A lysine on a loop of the target, the ribonuclease P protein component from Alphaproteobacteria, offers a positive charge to an approaching binder. Nearby lie an arginine and a stretch of strands bearing isoleucines and a tryptophan. The binder is a nanobody with three binding loops, CDR1 to CDR3. All structures and changes in binding described here come from computation, not experiment.

Target: MCSTLGDKNQSISSLKNRADFLRLNKSGKKWIAKNLIIQADEGTGEGRLRYGITVTKKTYKSAVKRNRIKRRLRALANDILKNKAIKNKDYVLIGRPSTLDAPYQTLEKDLIWCLKRMECHA

Starting nanobody: QVQLVESGGGSVQAGGSLRLSCAASGYEYGFFAMGWFRQAPGKEREGVAALDRLDDTPYYADSVKGRFTVSLDNAKNTVYLQMNSLKPEDTALYYCAASTSMITNPLDPSSLDYWGQGTQVTVSA

Numbering runs sequentially along each chain and follows no antibody scheme. The loop lysine is the target's K58. Every swap is made on the template, meaning the best nanobody so far, which at first is the starting one.

## Trial 1: L54->P

In CDR2, L54 rests against the target's K58 and makes a backbone hydrogen bond to its R96. With proline here, predicted affinity falls. The variant has no reliable placement, perhaps because proline restricts the backbone and lacks an amide hydrogen.

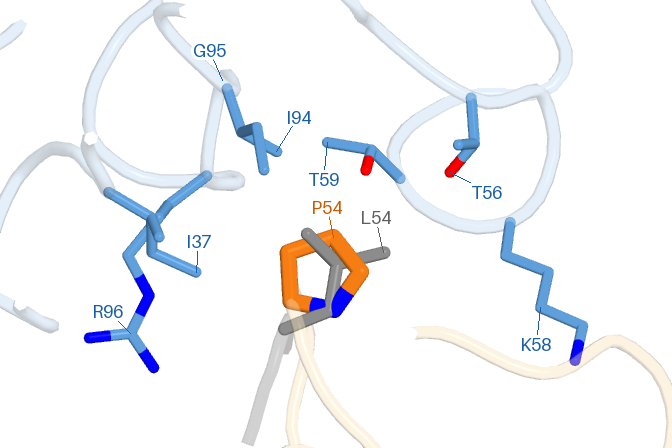
L54->P near the target's K58, I94 and R96, with the old side chain gray, the new one orange and target residues blue. Here and below, any dashes link polar atoms that lie close in one sampled model; only those that persist from model to model count as bonds in the text.

## Trial 2: S101->T

S101 in CDR3 touches the target's N25 and hydrogen-bonds to its backbone. Threonine scores about level with the template and is not kept. It lies against N25 and K26 without that bond, suggesting the bond is either minor or offset by the added contact.

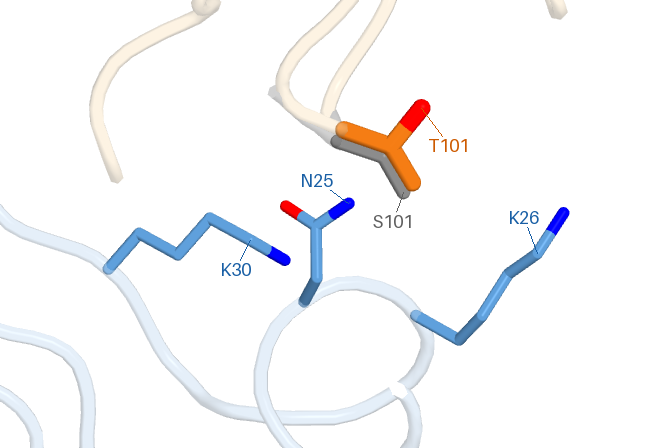
S101->T beside the target's N25, K26 and K30.

## Trial 3: P106->K

P106, also in CDR3, only grazes the target's K58. Lysine is predicted to weaken binding, and the pose becomes uncertain. Repulsion between the two lysines is a plausible cause.

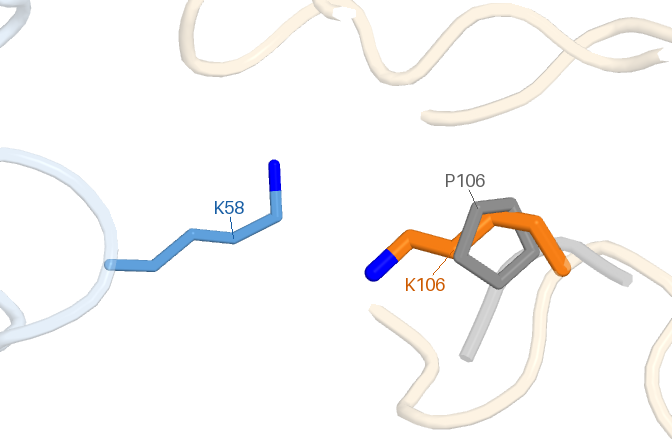
P106->K with the target's K58.

## Trial 4: D52->E/R53->K

In CDR2, D52 forms a salt bridge with the target's K58. R53 leans on the target's I32 and makes a backbone hydrogen bond to R96, whose like charge is close by. The double swap scores far below the template, with no dependable pose. Both charges are preserved, so reach and shape probably matter, though neither swap can be singled out.

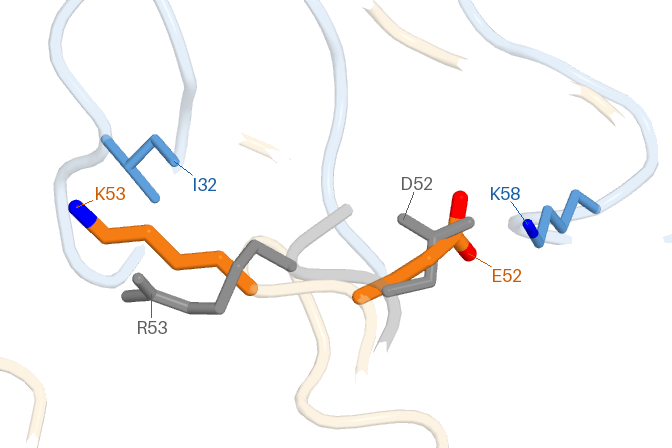
D52->E/R53->K laid onto the template's pose, near the target's I32 and K58.

## Trial 5: Y29->D

Y29 in CDR1 lies across the target's K29, K30 and W31. Predicted affinity falls sharply with aspartate, and no convincing complex emerges. Although an acid might seem to suit the lysines, it probably cannot replace a broad ring against their carbon chains and the tryptophan.

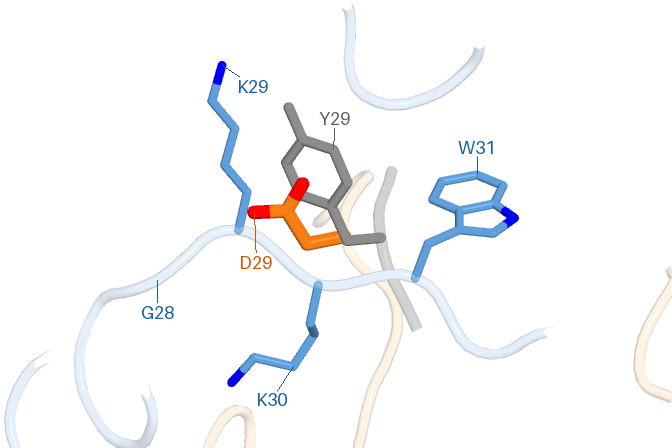
Y29->D laid onto the template's pose, by the target's K29, K30 and W31.

## Trial 6: D55->Y

D55 in CDR2 sits against the target's P97. The modelled interaction gets weaker with tyrosine. The variant's position is unsettled, but a bulky, neutral ring may fit poorly where a small acid lay near the target's basic loops.

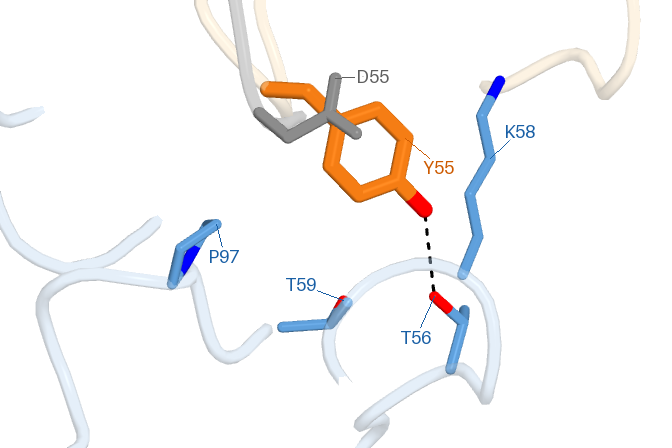
D55->Y near the target's K58 and P97.

## Trial 7: P106->F

Here phenylalanine replaces the proline that brushes the target's K58. Predicted affinity rises, and this variant becomes the template.

F106 itself hardly meets K58, but contacts shift elsewhere. The binder's G30 gains a backbone-to-backbone hydrogen bond with the target's K30, F32 reaches the target's Q39, and D55 forms a salt bridge with K58. Meanwhile the binder's L54 loses its packing on K58, and T104 its backbone bond to that lysine. The benefit therefore seems indirect, perhaps from a resettling of the loops.

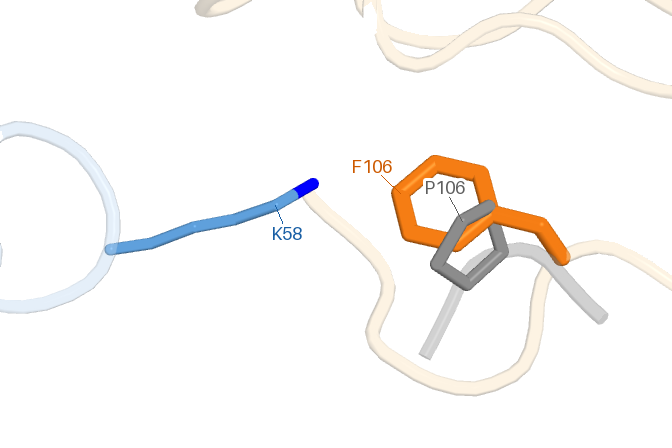
P106->F with the target's K58.

## Trial 8: D55->E

D55 now pairs with the target's K58 as well as touching P97. Glutamate is predicted to weaken binding greatly, leaving no trustworthy pose. The charge is unchanged, so the extra methylene may carry the carboxylate out of position.

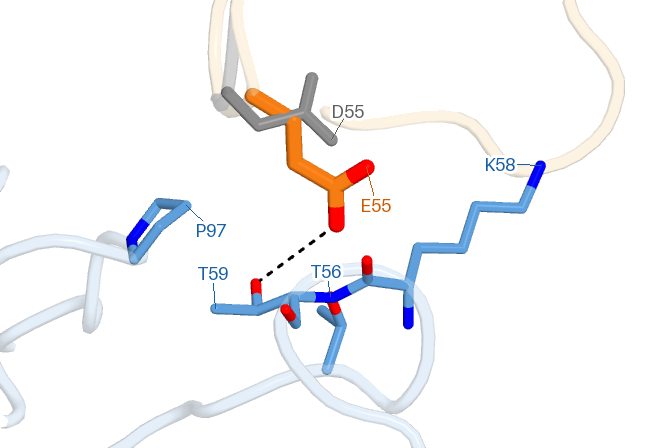
D55->E near the target's K58, T59 and P97.

## Trial 9: F32->L

F32 in CDR1 packs against the target's K30, I37, Q39 and I94. With leucine the modelled interaction gets much stronger, and the swap joins P106->F in the template. L32 keeps K30 and I37, gives up Q39 and I94, and picks up the target's I32. A smaller, branched side chain may nest among these isoleucines better than a flat ring.

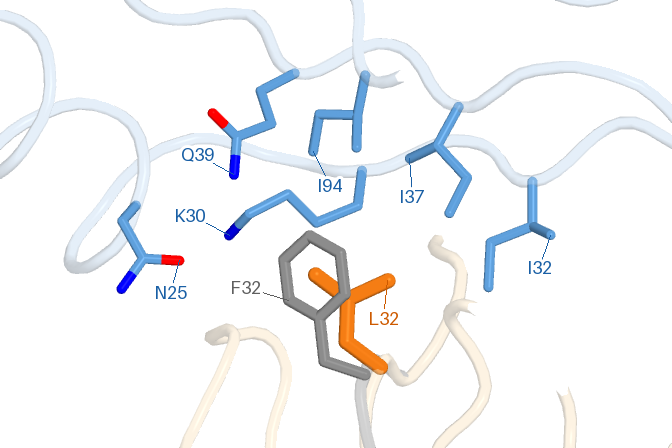
F32->L among the target's K30, I32, I37, Q39 and I94.

## Trial 10: Y29->D

This swap returns on the updated template, where Y29 touches the target's K29 and W31. The variant again scores far below the template and cannot be placed with confidence. The ring's packing apparently matters in this background too.

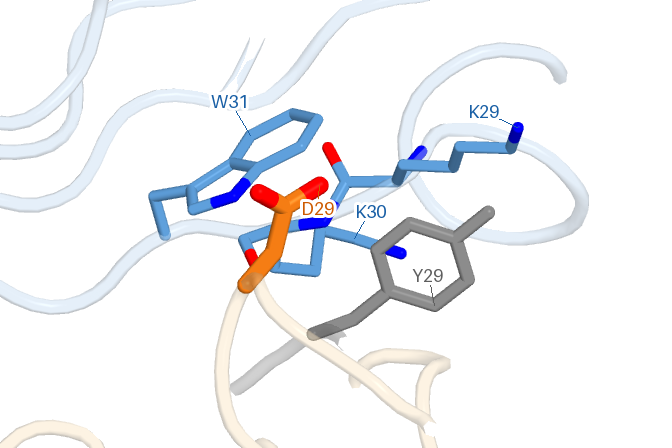
Y29->D laid onto the template's pose, beside the target's K29 and W31.

## Trial 11: Y59->M

In the current template, Y59 of CDR2 hydrogen-bonds to the target's K58. Methionine lowers predicted affinity. M59 makes only glancing contact with the lysine, so it probably gives up the bond with nothing gained in return.

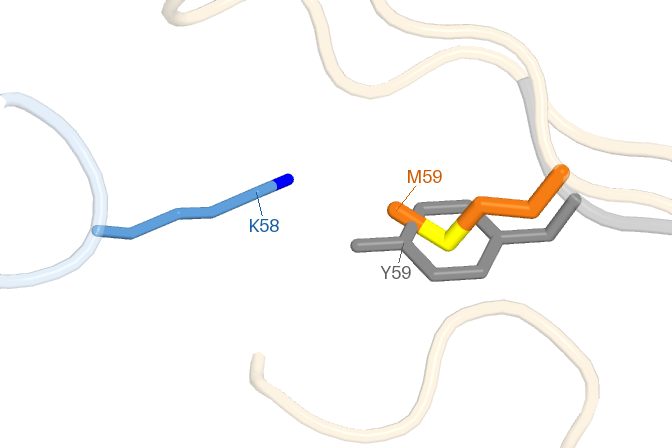
Y59->M with the target's K58.

## Trial 12: Y29->R

Arginine takes the place of the tyrosine lying on the target's K29 and W31. Predicted affinity falls steeply. R29 loses that packing and brings a positive charge close to K29. Since both an acid and a base fare badly, the missing ring is the likely common cause, with repulsion perhaps adding to it here.

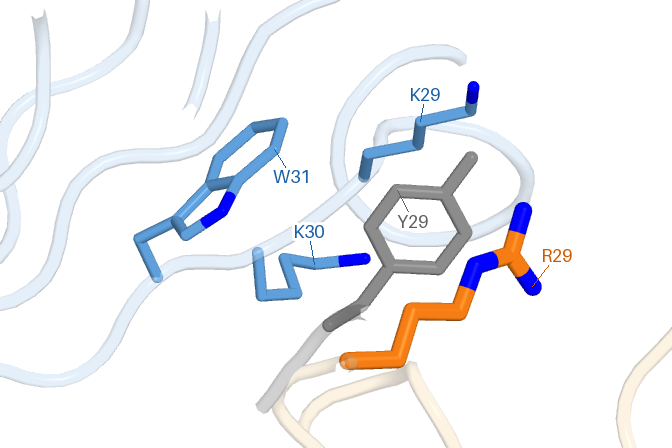
Y29->R by the target's K29, K30 and W31.

## Trial 13: L54->I/Y59->S

L54 currently offers just its backbone hydrogen bond to the target's R96, while Y59 bonds to K58. Together the swaps are predicted to strengthen binding, and both enter the template.

I54 keeps the backbone bond and adds packing on the target's I37 and I94, while S59 has no lasting target contact. The binder's T57 now hydrogen-bonds to K58, its E28 bonds to the target's H121, and its M102 touches the target's T54. Better hydrophobic packing could explain the gain, and T57 may stand in for the lost tyrosine bond, but neither swap is tested alone.

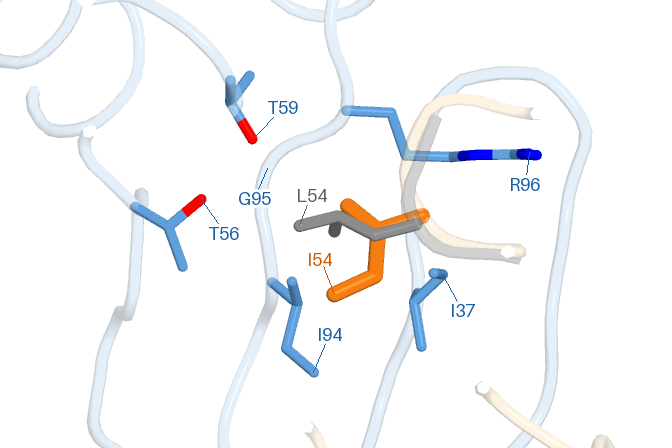
L54->I near the target's I37, I94 and R96.

## Trial 14: D55->S

D55 still holds its salt bridge to the target's K58 and its contact with P97. With serine, the modelled interaction gets far weaker. S55 merely touches K58, the binder's T57 loses its bond to that lysine, and R53 is no longer close to the charge of the target's R96. Alongside the glutamate result, this suggests the position needs both negative charge and short reach.

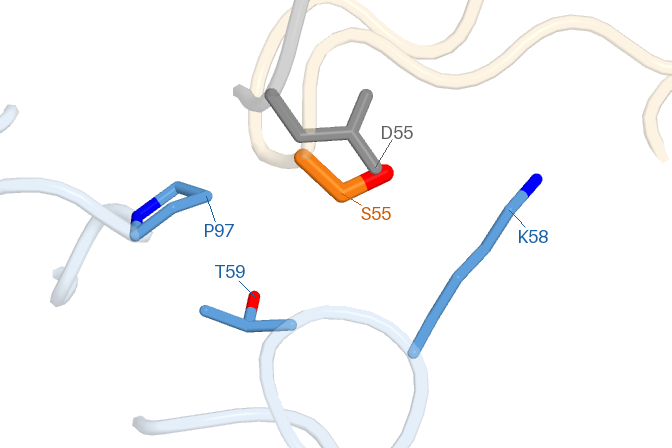
D55->S near the target's K58, T59 and P97.

## Trial 15: D55->W/T100->G

These swaps replace D55, partner of the target's K58 and P97, and T100 in CDR3, whose backbone bonds to the target's K30. The pair scores well below the template, by a large margin, and its binding mode is unresolved. Losing the aspartate could suffice, given the earlier swaps there, but glycine may also loosen CDR3.

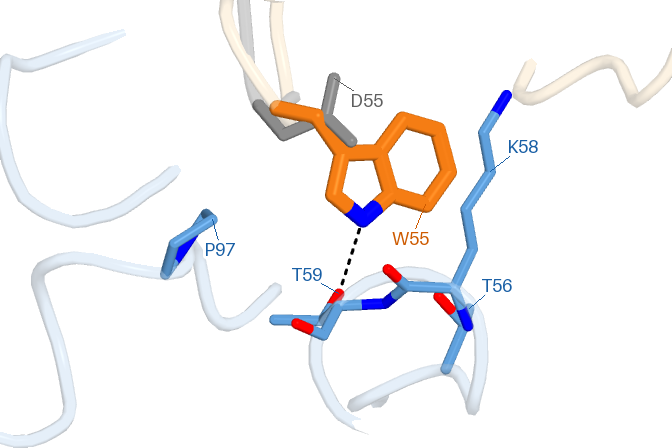
D55->W near the target's K58 and P97.

## Trial 16: S101->A

Alanine removes the hydroxyl from S101, which touches the target's N25 and bonds to its backbone. Predicted affinity is essentially unchanged, and the template keeps serine. A101 still rests on N25. With two replacements shedding the hydrogen bond at little cost, that bond looks dispensable.

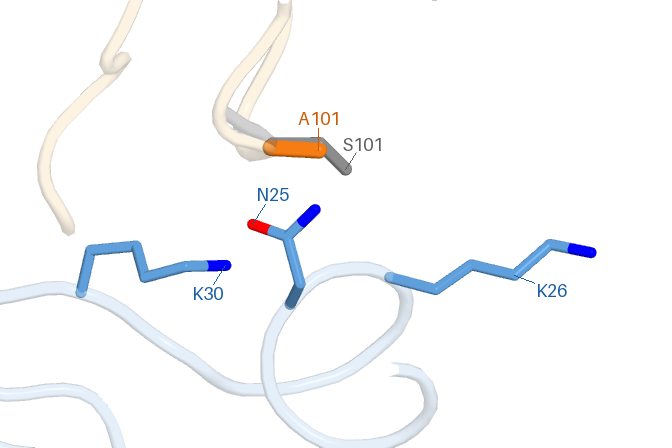
S101->A beside the target's N25 and K26.

## Trial 17: D52->Y/I54->D

D52 pairs with the target's K58, while I54 packs on I37 and I94 and bonds through its backbone to R96. The combination is predicted to weaken binding severely, and no clear pose is found. It removes a salt bridge and puts a charge by a hydrophobic patch, and either could be responsible.

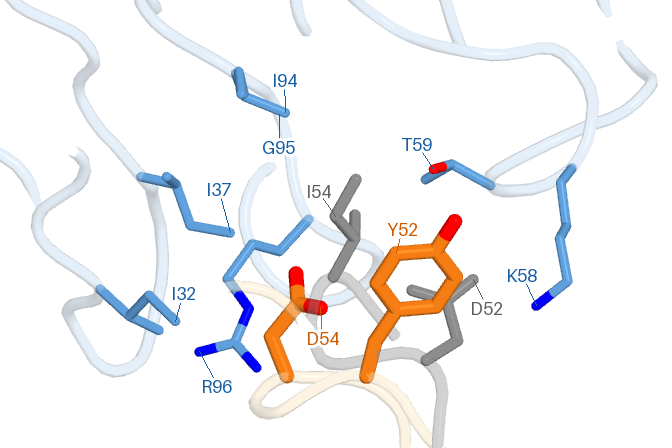
D52->Y/I54->D laid onto the template's pose, near the target's I37, K58, I94 and R96.

## Trial 18: D52->N

Asparagine keeps roughly the shape of D52, a salt-bridge partner of the target's K58, but lacks its charge. Predicted affinity falls. N52 only skims K58, and the binder's E28 loses its bond to the target's H121. This single swap suggests that the charge itself is useful.

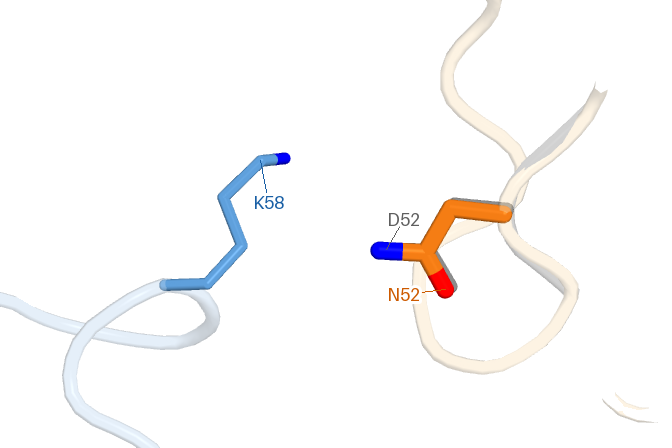
D52->N with the target's K58.

## What the predictions favor

The best design overall comes from trial 13 and carries F32->L/L54->I/Y59->S/P106->F. It scores far above the starting nanobody, with a confidently modelled interface.

Final nanobody: QVQLVESGGGSVQAGGSLRLSCAASGYEYGFLAMGWFRQAPGKEREGVAALDRIDDTPSYADSVKGRFTVSLDNAKNTVYLQMNSLKPEDTALYYCAASTSMITNFLDPSSLDYWGQGTQVTVSA

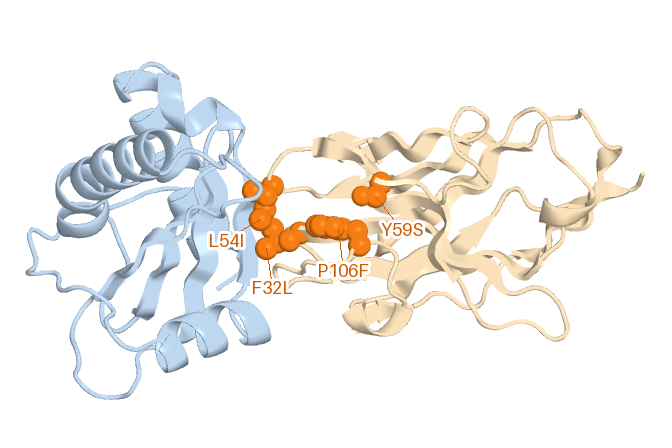
The final complex, with the target pale blue, the binder pale orange and side chains that differ from the start as orange spheres.

The predictions favor short acids around the target's K58: the binder's D52 and D55, joined by a hydrogen bond from T57. The binder's D56 pairs with the target's R96, though it is never varied. Against the target's I32, I37 and I94, they favor branched hydrophobic side chains, clearly leucine at binder position 32 and more tentatively isoleucine at 54. Tyrosine at binder position 29 covers the target's K29, W31 and H121, and backbone hydrogen bonds to the target's N25, K30 and R96 complete the fit. Phenylalanine at binder position 106 seems to help indirectly, while 101 accepts serine, threonine or alanine.

They disfavor either charge at binder position 29, removing the charge at 52, and lengthening or neutralizing the aspartate at 55. Proline at 54, methionine at 59 and lysine at 106 are also best avoided. Basic as this site is, an acid appears to help only where its reach is right and it displaces no useful packing.